# Shaping a nanobody against a YdhG-like protein

The target, a YdhG-like domain-containing protein from Alkalibacterium: MDTFDEYLKAIDDEEMRQKISDIYQHVEKEFPDLGKRIAWSQPMYTDHDTFIIAFSAARNHISVAPEKAALRKFKEEIEGAEYELLKETFKIKRKQPVNYDLLDEMIRYNIEDKKDCTTFWRK

The starting nanobody: QVQLVESGGGLVQAGDSLRLSCAASGRDDDIFAMGWFRQAPGKERERVASIGENVNITDYADSVKGRFTISRDNAKRTLYLQMNTLKPEDTAVYYCAAGVWGFRIYWGQGTQVTVSS

This is the structural model for those sequences.
Amino acid sequence: MDTFDEYLKAIDDEEMRQKISDIYQHVEKEFPDLGKRIAWSQPMYTDHDTFIIAFSAARNHISVAPEKAALRKFKEEIEGAEYELLKETFKIKRKQPVNYDLLDEMIRYNIEDKKDCTTFWRK
Amino acid sequence: QVQLVESGGGLVQAGDSLRLSCAASGRDDDIFAMGWFRQAPGKERERVASIGENVNITDYADSVKGRFTISRDNAKRTLYLQMNTLKPEDTAVYYCAAGVWGFRIYWGQGTQVTVSS
């Protein structure tokens, strides 16, 4: 698996495929300079060879992985959207609307906060 | 928080099949993929196959594509590697692994597979 399109095609559930496809389209429209990488068959967005954010589909939710620093920074906003917060991710359930403003703020935060980062992941 | 225990290794002849199992106990909701790795003596550990945790998307190393099949039984919390048409170069310690967001990897203890000519 080498592309986001191949990942999308592997999702059998049309509703979940469309939900994550809409997220990818939004992110790429708002942040056209982000790089794209596949690792462990998971799509990831990058900037200057550093990880920014990843979205993955599950049966009944989208997992959002923005790194711990972003989870801490936006904890109140994540909880205010009623998303389930975990150690390294949060979940947007199948029936929950996607809060695109929150995703944009997280992506902007990570781009700025990691602009001088020399490793793929935050230290 | 997750322990992985491999079984099913052994000594076989070239051309034989073998099925590895990996039993998972414990829980970590940040696991995004599971996989099989192997390490031959004097070589680096290499990825053999992986499967996505939440969707059954699989990927294989070129050296095993078409011969090995990764699968999972979520009810039994068990990961499998079906290895067909085994070759002497498949000889290695095989490790079950779980990839976790935040750069953590859970590893099993490994199971030896030896393929004689």
């Amino acid at each position: 698996m080498d592309t986001f399109d191949e990942y999308l095609k592997a999702i059998d559930d049309e509703e979940m495929r469309q939900k994550i496809s809409d997220i990818y389209q939004h992110v790429e429209k708002e942040f056209p300079d982000l790089g794209k990488r596949i690792a462990w068959s998971q799509p990831m967005y990058t900037d200057h060879d550093t990880f920014i954010i990843a979205f993955s589909a599950a049966r009944n939710h989208i997992s959002v992985a923005p790194e711990k620093a972003a989870l801490r920074k936006f904890k109140e906003e994540i909880e205010g959207a009623e998303y389930e917060l975990l150690k390294e991710t949060f979940k947007i359930k199948r029936k929950q609307p996607v809060n695109y403003d929150l995703l944009d703020e997280m992506i902007r935060y990570n781009i700025e906060d990691k602009k001088d980062c020399t490793t793929f992941w935050r230290k | 928080q997750v322990q992985l225990v491999e079984s099913g290794g052994g000594l076989v002849q070239a051309g034989d099949s073998l099925r590895l199992s990996c039993a998972a106990s414990g829980r970590d909701d940040d696991i995004f993929a599971m996989g099989w790795f192997r390490q031959a003596p004097g070589k680096e550990r290499e990825r053999v196959a992986s499967i996505g945790e939440n969707v059954n998307i699989t990927d294989y190393a070129d050296s095993v594509k078409g011969r090995f099949t990764i699968s999972r039984d979520n009810a039994k919390r068990t990961l499998y590697l079906q290895m067909n048409t085994l070759k002497p170069e498949d000889t290695a310690v095989y490790y079950c692994a779980a990839g976790v967001w935040g750069f953590r990897i859970y590893w099993g203890q490994g199971t030896q597979v030896t393929v004689s000519s």

The target site spans strand residues including Gln42, Met44 and Phe51, loops carrying Trp40, Glu88 and Trp121, and an N-terminal patch around Tyr7. Nanobody numbering is sequential along the chain.

Nothing here is measured: all structures and binding effects are computed. Each round modifies the incumbent, the best design so far, and its replacements are dropped unless stated otherwise.

## Round 1: p.Ala98Trp + p.Phe103Val

In CDR3, Ala98 grazes target Trp40 and Phe103 rests on target Trp121. Does this variant match, exceed or fall short of the incumbent's binding?

Prediction: It roughly matches it. Trp98 still only grazes Trp40, and Val103 hardly reaches Trp121, suggesting that a ring at 103 is dispensable.

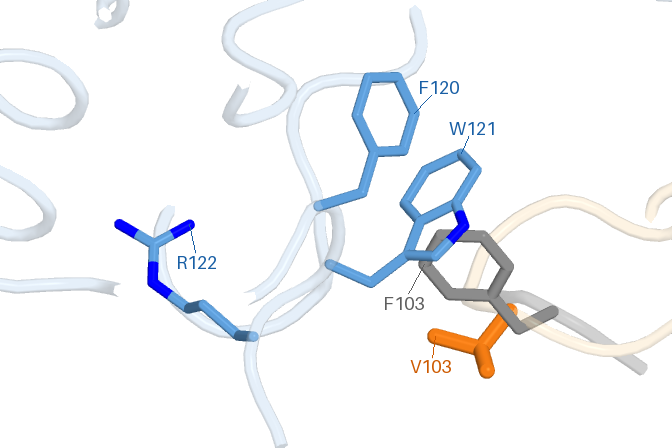
p.Phe103Val near target Trp121, with the old side chain gray, the new one orange and target residues blue. Dashes in these pictures mark polar contacts in a single prediction; only those that persist from model to model count as bonds in the text.

## Round 2: p.Ile31Thr + p.Glu53Leu

Neither Ile31 (CDR1) nor Glu53 (CDR2) contacts the target steadily. What are these replacements likely to do to binding?

Prediction: Likely very little. Neither new side chain engages the target either.

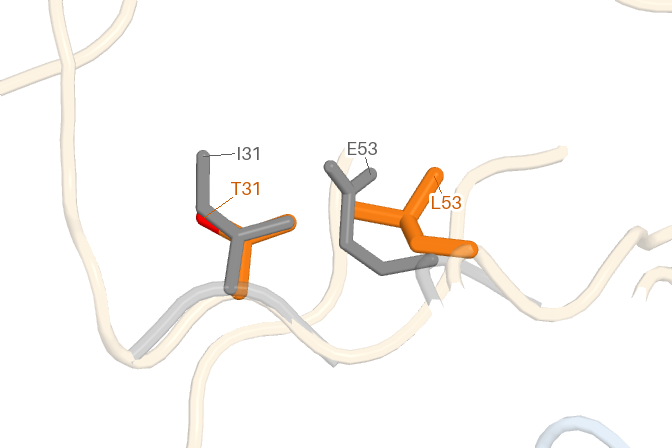
p.Ile31Thr and p.Glu53Leu, with no target residue close enough to draw.

## Round 3: p.Asn56Arg + p.Ile57Val

In CDR2, Asn56 has no steady partner, while Ile57 lies against target Met1, Tyr7 and Ala10. Would the variant bind more strongly or more weakly?

Prediction: More strongly; it becomes the incumbent. Arg56 forms a salt bridge with target Asp12, and the shorter Val57 gives up Ala10. The charge pair plausibly helps, though neither replacement is tried alone.

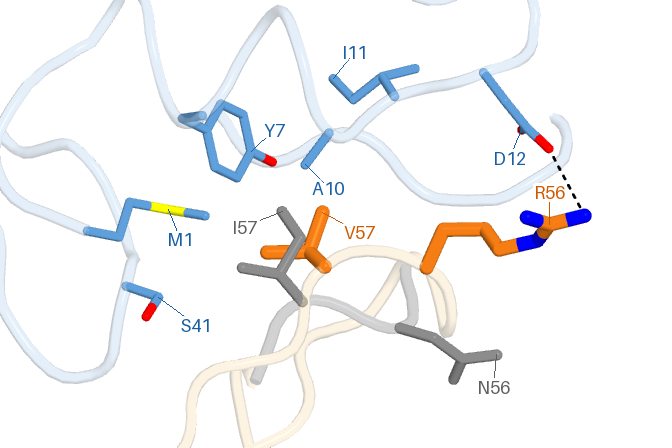
p.Asn56Arg and p.Ile57Val beside target Met1, Tyr7, Ala10 and Asp12.

## Round 4: p.Asp29Asn + p.Phe103Gly

Asp29 (CDR1) brushes target Leu86, and Phe103 leans on target Trp121. Is the incumbent's binding retained, surpassed or reduced?

Prediction: Surpassed, and both replacements carry forward. Asn29 has no steady contact and Gly103 scarcely meets Trp121, so contacts do not explain the gain. Less negative charge near target Glu88, or a freer CDR3 backbone, might contribute.

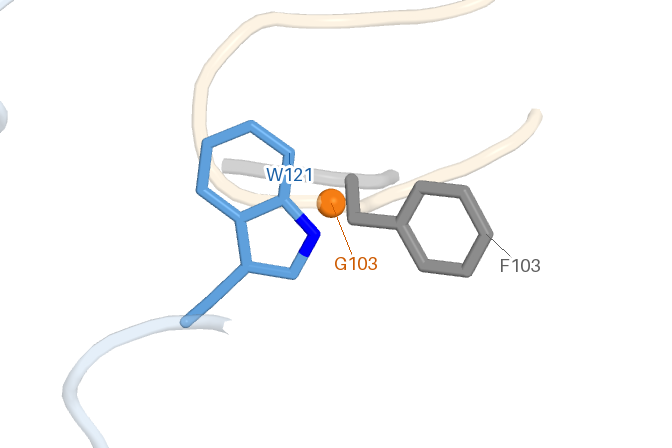
p.Phe103Gly beside target Trp121.

## Round 5: p.Phe32Ser + p.Gly103Tyr

Phe32 (CDR1) sits against target Trp40, Gln42 and Met44; Gly103 skims target Trp121. How is binding likely to respond?

Prediction: It likely weakens. Ser32 hydrogen-bonds to Gln42, while Tyr103 meets Trp121 and hydrogen-bonds to target Glu88. These gains may not repay the lost phenyl ring and binder Trp101's separation from target Phe51 and Glu88.

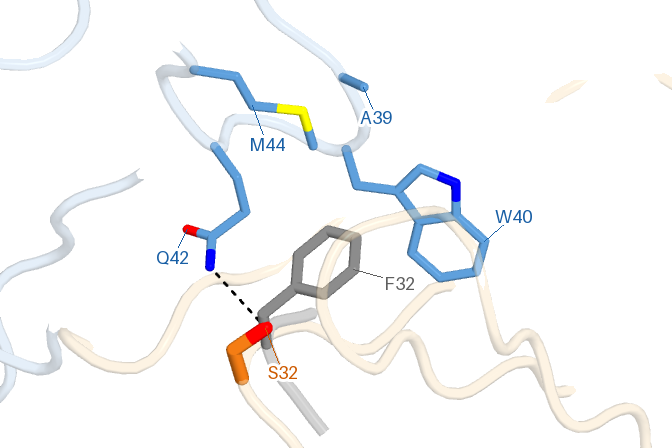
p.Phe32Ser among target Trp40, Gln42 and Met44.

## Round 6: p.Phe32Leu

Here Phe32, with the same three partners, changes alone. Would you call the result a stronger or weaker binder?

Prediction: Weaker. Leu32 keeps target Trp40 but loses Gln42 and Met44. Hydrophobicity alone seems insufficient without the reach of a flat ring.

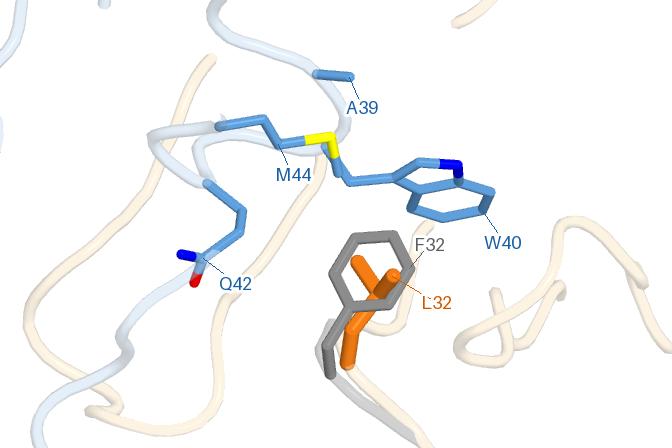
p.Phe32Leu facing target Trp40, Gln42 and Met44.

## Round 7: p.Trp101Ser + p.Gly103Tyr

Trp101 (CDR3) nestles among target Gln42, Phe51, Ala54, Ala65, Glu88 and Thr89, while Gly103 grazes target Trp121. Does the variant equal, beat or trail the incumbent?

Prediction: It trails far behind. Both new residues hydrogen-bond to Glu88 and Tyr103 meets Trp121, but binder Phe32 leaves target Trp40 and Met44. Polar bonds probably cannot replace a large buried indole.

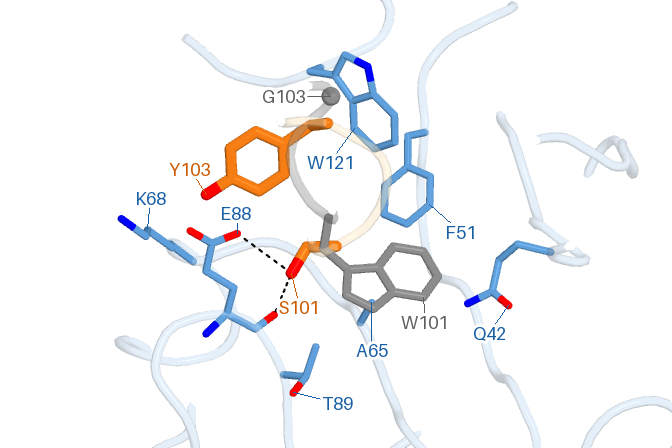
p.Trp101Ser and p.Gly103Tyr with target Phe51, Ala65, Glu88 and Trp121.

## Round 8: p.Met34Lys + p.Gly102Leu

Met34 (CDR1) lightly touches target Trp40, as Gly102 (CDR3) does target Trp121. What is the likely effect on binding?

Prediction: A large loss. Lys34 stays marginal, while Leu102 presses on target Lys68 and Glu88, and binder Trp101 loses Glu88. Position 34 usually points into the nanobody core, so a buried charge could be responsible, as could crowding at 102.

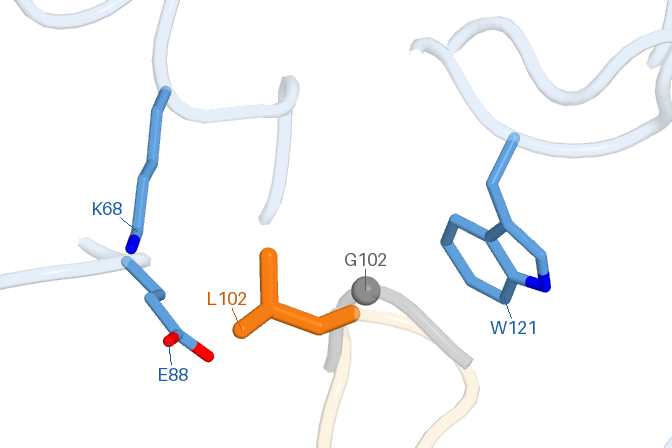
p.Gly102Leu near target Lys68, Glu88 and Trp121.

## Round 9: p.Gly102Ile + p.Ile105Met

In CDR3, Gly102 skims target Trp121 and Ile105 rests on target Trp40. Would this pair strengthen or weaken binding?

Prediction: Weaken it greatly. Met105 keeps Trp40 and Ile102 meets target Glu88, but binder Trp101 loses target Gln42, Phe51 and Glu88. A branched residue at 102 may dislodge its neighbor.

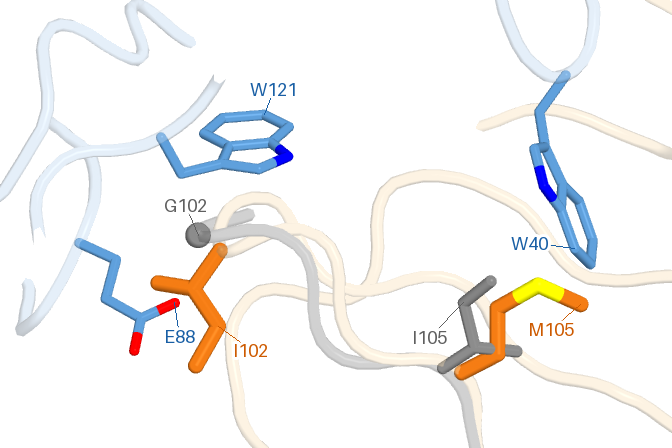
p.Gly102Ile and p.Ile105Met with target Trp40, Glu88 and Trp121.

## Round 10: p.Asp59Tyr + p.Gly99Val

Asp59 (CDR2) hydrogen-bonds to the backbone of target Met1; Gly99 (CDR3) just reaches target Trp40. Does binding hold, rise or fall?

Prediction: It falls. Val99 settles against Trp40, but Tyr59 loses its bond, and binder Ser50 and Asn54 lose theirs to target Ser41 and Ala57. The missing hydrogen bonds may outweigh the added packing.

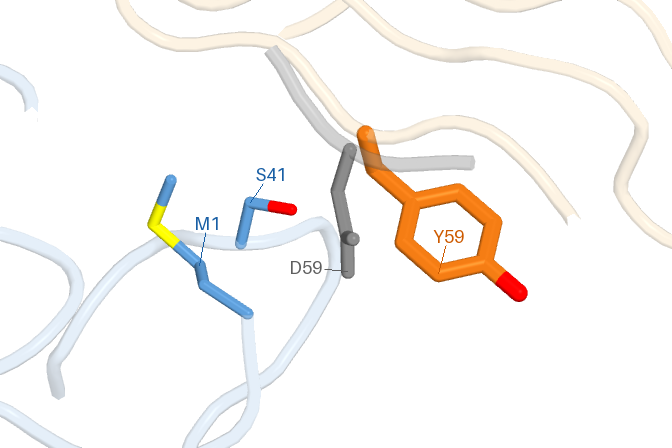
p.Asp59Tyr beside target Met1 and Ser41.

## Round 11: p.Gly102Asp + p.Gly103Ala

Both CDR3 glycines make only glancing contact with target Trp121. What is replacing them likely to do?

Prediction: Likely diminish binding sharply. Ala103 packs against Trp121, while Asp102 sits beside the like-charged target Glu88. Repulsion, or losing both flexible glycines together, could be the cause.

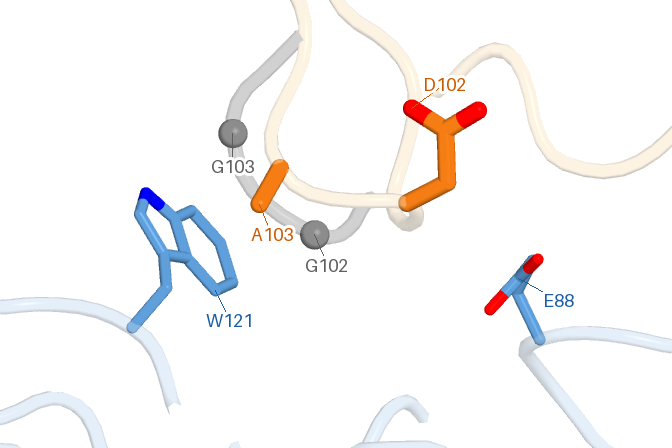
p.Gly102Asp and p.Gly103Ala near target Glu88 and Trp121.

## Round 12: p.Ala98Phe + p.Gly103Arg

Ala98 brushes target Trp40, and Gly103 brushes target Trp121. Is the resulting binder stronger or weaker?

Prediction: Weaker. Phe98 gains no real contact. Arg103 forms a salt bridge with target Glu88 but also approaches target Lys68 and Lys87, whose positive charges may cancel the benefit.

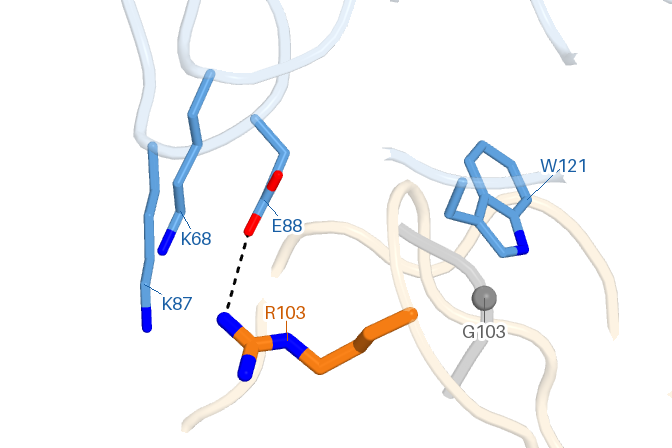
p.Gly103Arg among target Lys68, Lys87, Glu88 and Trp121.

## Round 13: p.Asp30Tyr + p.Glu53Thr

Asp30 (CDR1) hydrogen-bonds to the backbone of target Glu88. In this incumbent, Glu53 bonds to target Ser56 and Ser63. Does the variant retain, exceed or fall short of its binding?

Prediction: It falls far short. Tyr30 merely leans on Glu88, Thr53 loses contact, and binder Arg56 loses its salt bridge. Stripping polar anchors from two loops probably explains the drop.

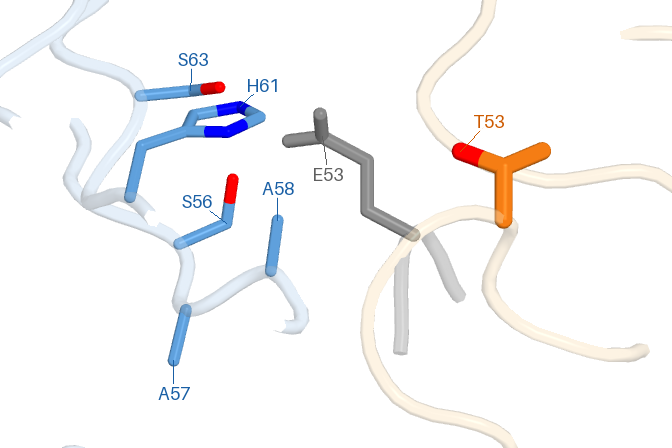
p.Glu53Thr near target Ser56, Ala58 and Ser63.

## Round 14: p.Ala33Leu

Ala33 (CDR1) lies against target Trp40. What is leucine likely to do to binding?

Prediction: Likely reduce it greatly. Leu33 still meets Trp40, but binder Phe32, Val57 and Trp101 lose target Met44, Met1 and Glu88, respectively. The extra bulk seems to shift the nanobody's seating.

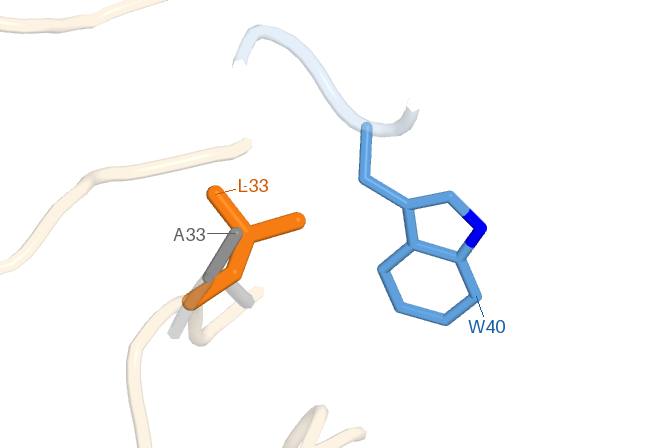
p.Ala33Leu against target Trp40.

## Round 15: p.Gly99Ala

Gly99 makes only faint contact with target Trp40. Would alanine give a stronger or weaker binder?

Prediction: Stronger; Ala99 joins the incumbent. Its methyl group packs against Trp40, apparently filling a small gap, and binder Trp101 gains target Trp121. Valine made these contacts too in round 10, but p.Asp59Tyr obscures its effect.

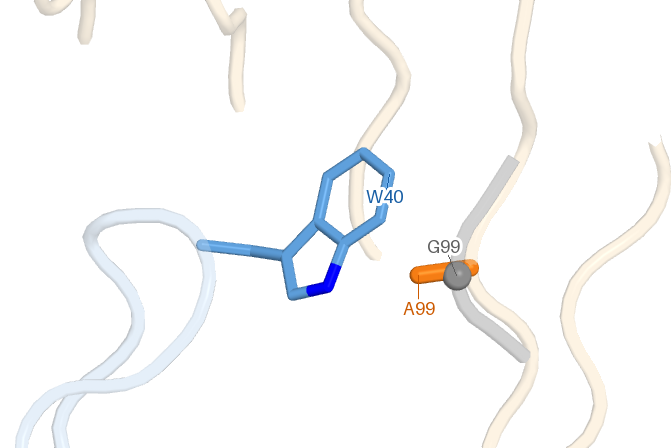
p.Gly99Ala against target Trp40.

## Round 16: p.Asp30Glu + p.Gly103Glu

Asp30 bonds to the backbone of target Glu88, and Gly103 skims target Trp121. Does the variant match, outdo or lag the incumbent?

Prediction: It lags. Glu30 adds hydrogen bonds to target Thr89 and the Lys87 backbone, but Glu103 brings negative charge near Glu88. That repulsion may outweigh the new bonds.

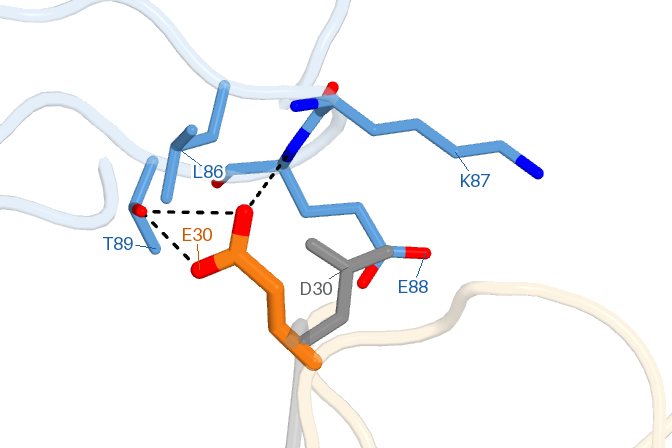
p.Asp30Glu beside target Leu86, Lys87, Glu88 and Thr89.

## Round 17: p.Val57Ile + p.Gly102Asp

Val57 contacts target Met1 and Tyr7, while Gly102 grazes target Trp121. How is binding likely to change?

Prediction: Hardly at all, so the incumbent stays. Ile57 regains target Ala10, and Asp102 again neighbors target Glu88. Unlike in round 11, Gly103, Ala99 and Ile57 accompany the aspartate, and any of them might offset a cost.

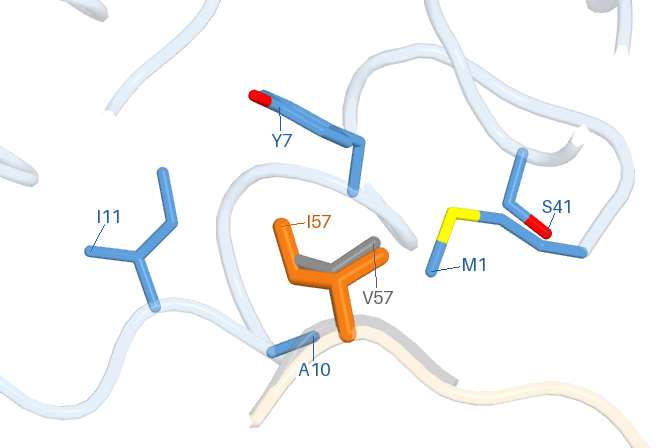
p.Val57Ile beside target Met1, Tyr7 and Ala10.

## What this target wants

The best design, from round 15: QVQLVESGGGLVQAGDSLRLSCAASGRDNDIFAMGWFRQAPGKERERVASIGENVRVTDYADSVKGRFTISRDNAKRTLYLQMNTLKPEDTAVYYCAAAVWGGRIYWGQGTQVTVSS

It carries p.Asp29Asn + p.Asn56Arg + p.Ile57Val + p.Gly99Ala + p.Phe103Gly and is predicted to bind far better than the start, with a confidently modelled interface.

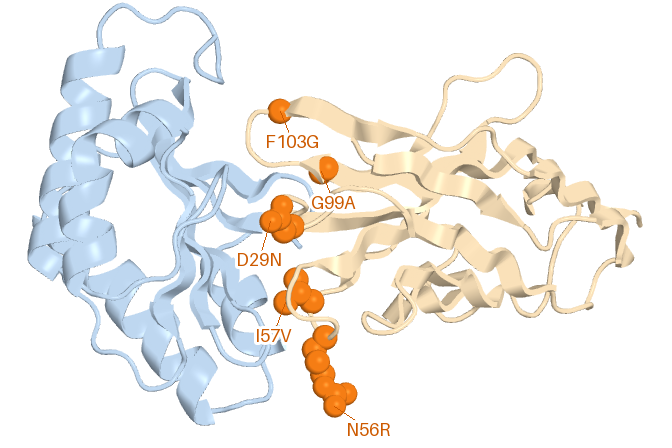
The final complex, with the target pale blue, the binder pale orange and side chains differing from the start as orange spheres.

The predictions favor two aromatic anchors on the binder: Trp101 in the hollow around target Phe51 and Ala65, and Phe32 across target Trp40, Gln42 and Met44. Around Trp40, they favor alanine at binder positions 33 and 99, with Phe37 and Ile105 supplying further nonpolar contact.

At the rim, they favor binder Arg56 opposite target Asp12, valine or possibly isoleucine at 57, and hydrogen-bonding side chains at 30, 53 and 59, although this evidence comes from paired replacements.

Glycine is the safest choice at binder positions 102 and 103, with aspartate at 102 tolerated in one setting. The predictions argue against smaller aromatic anchors' substitutes such as serine or leucine, added bulk at 33, large hydrophobic residues at 102, and charge at 103, where target Glu88 and nearby lysines appear to suit neither sign.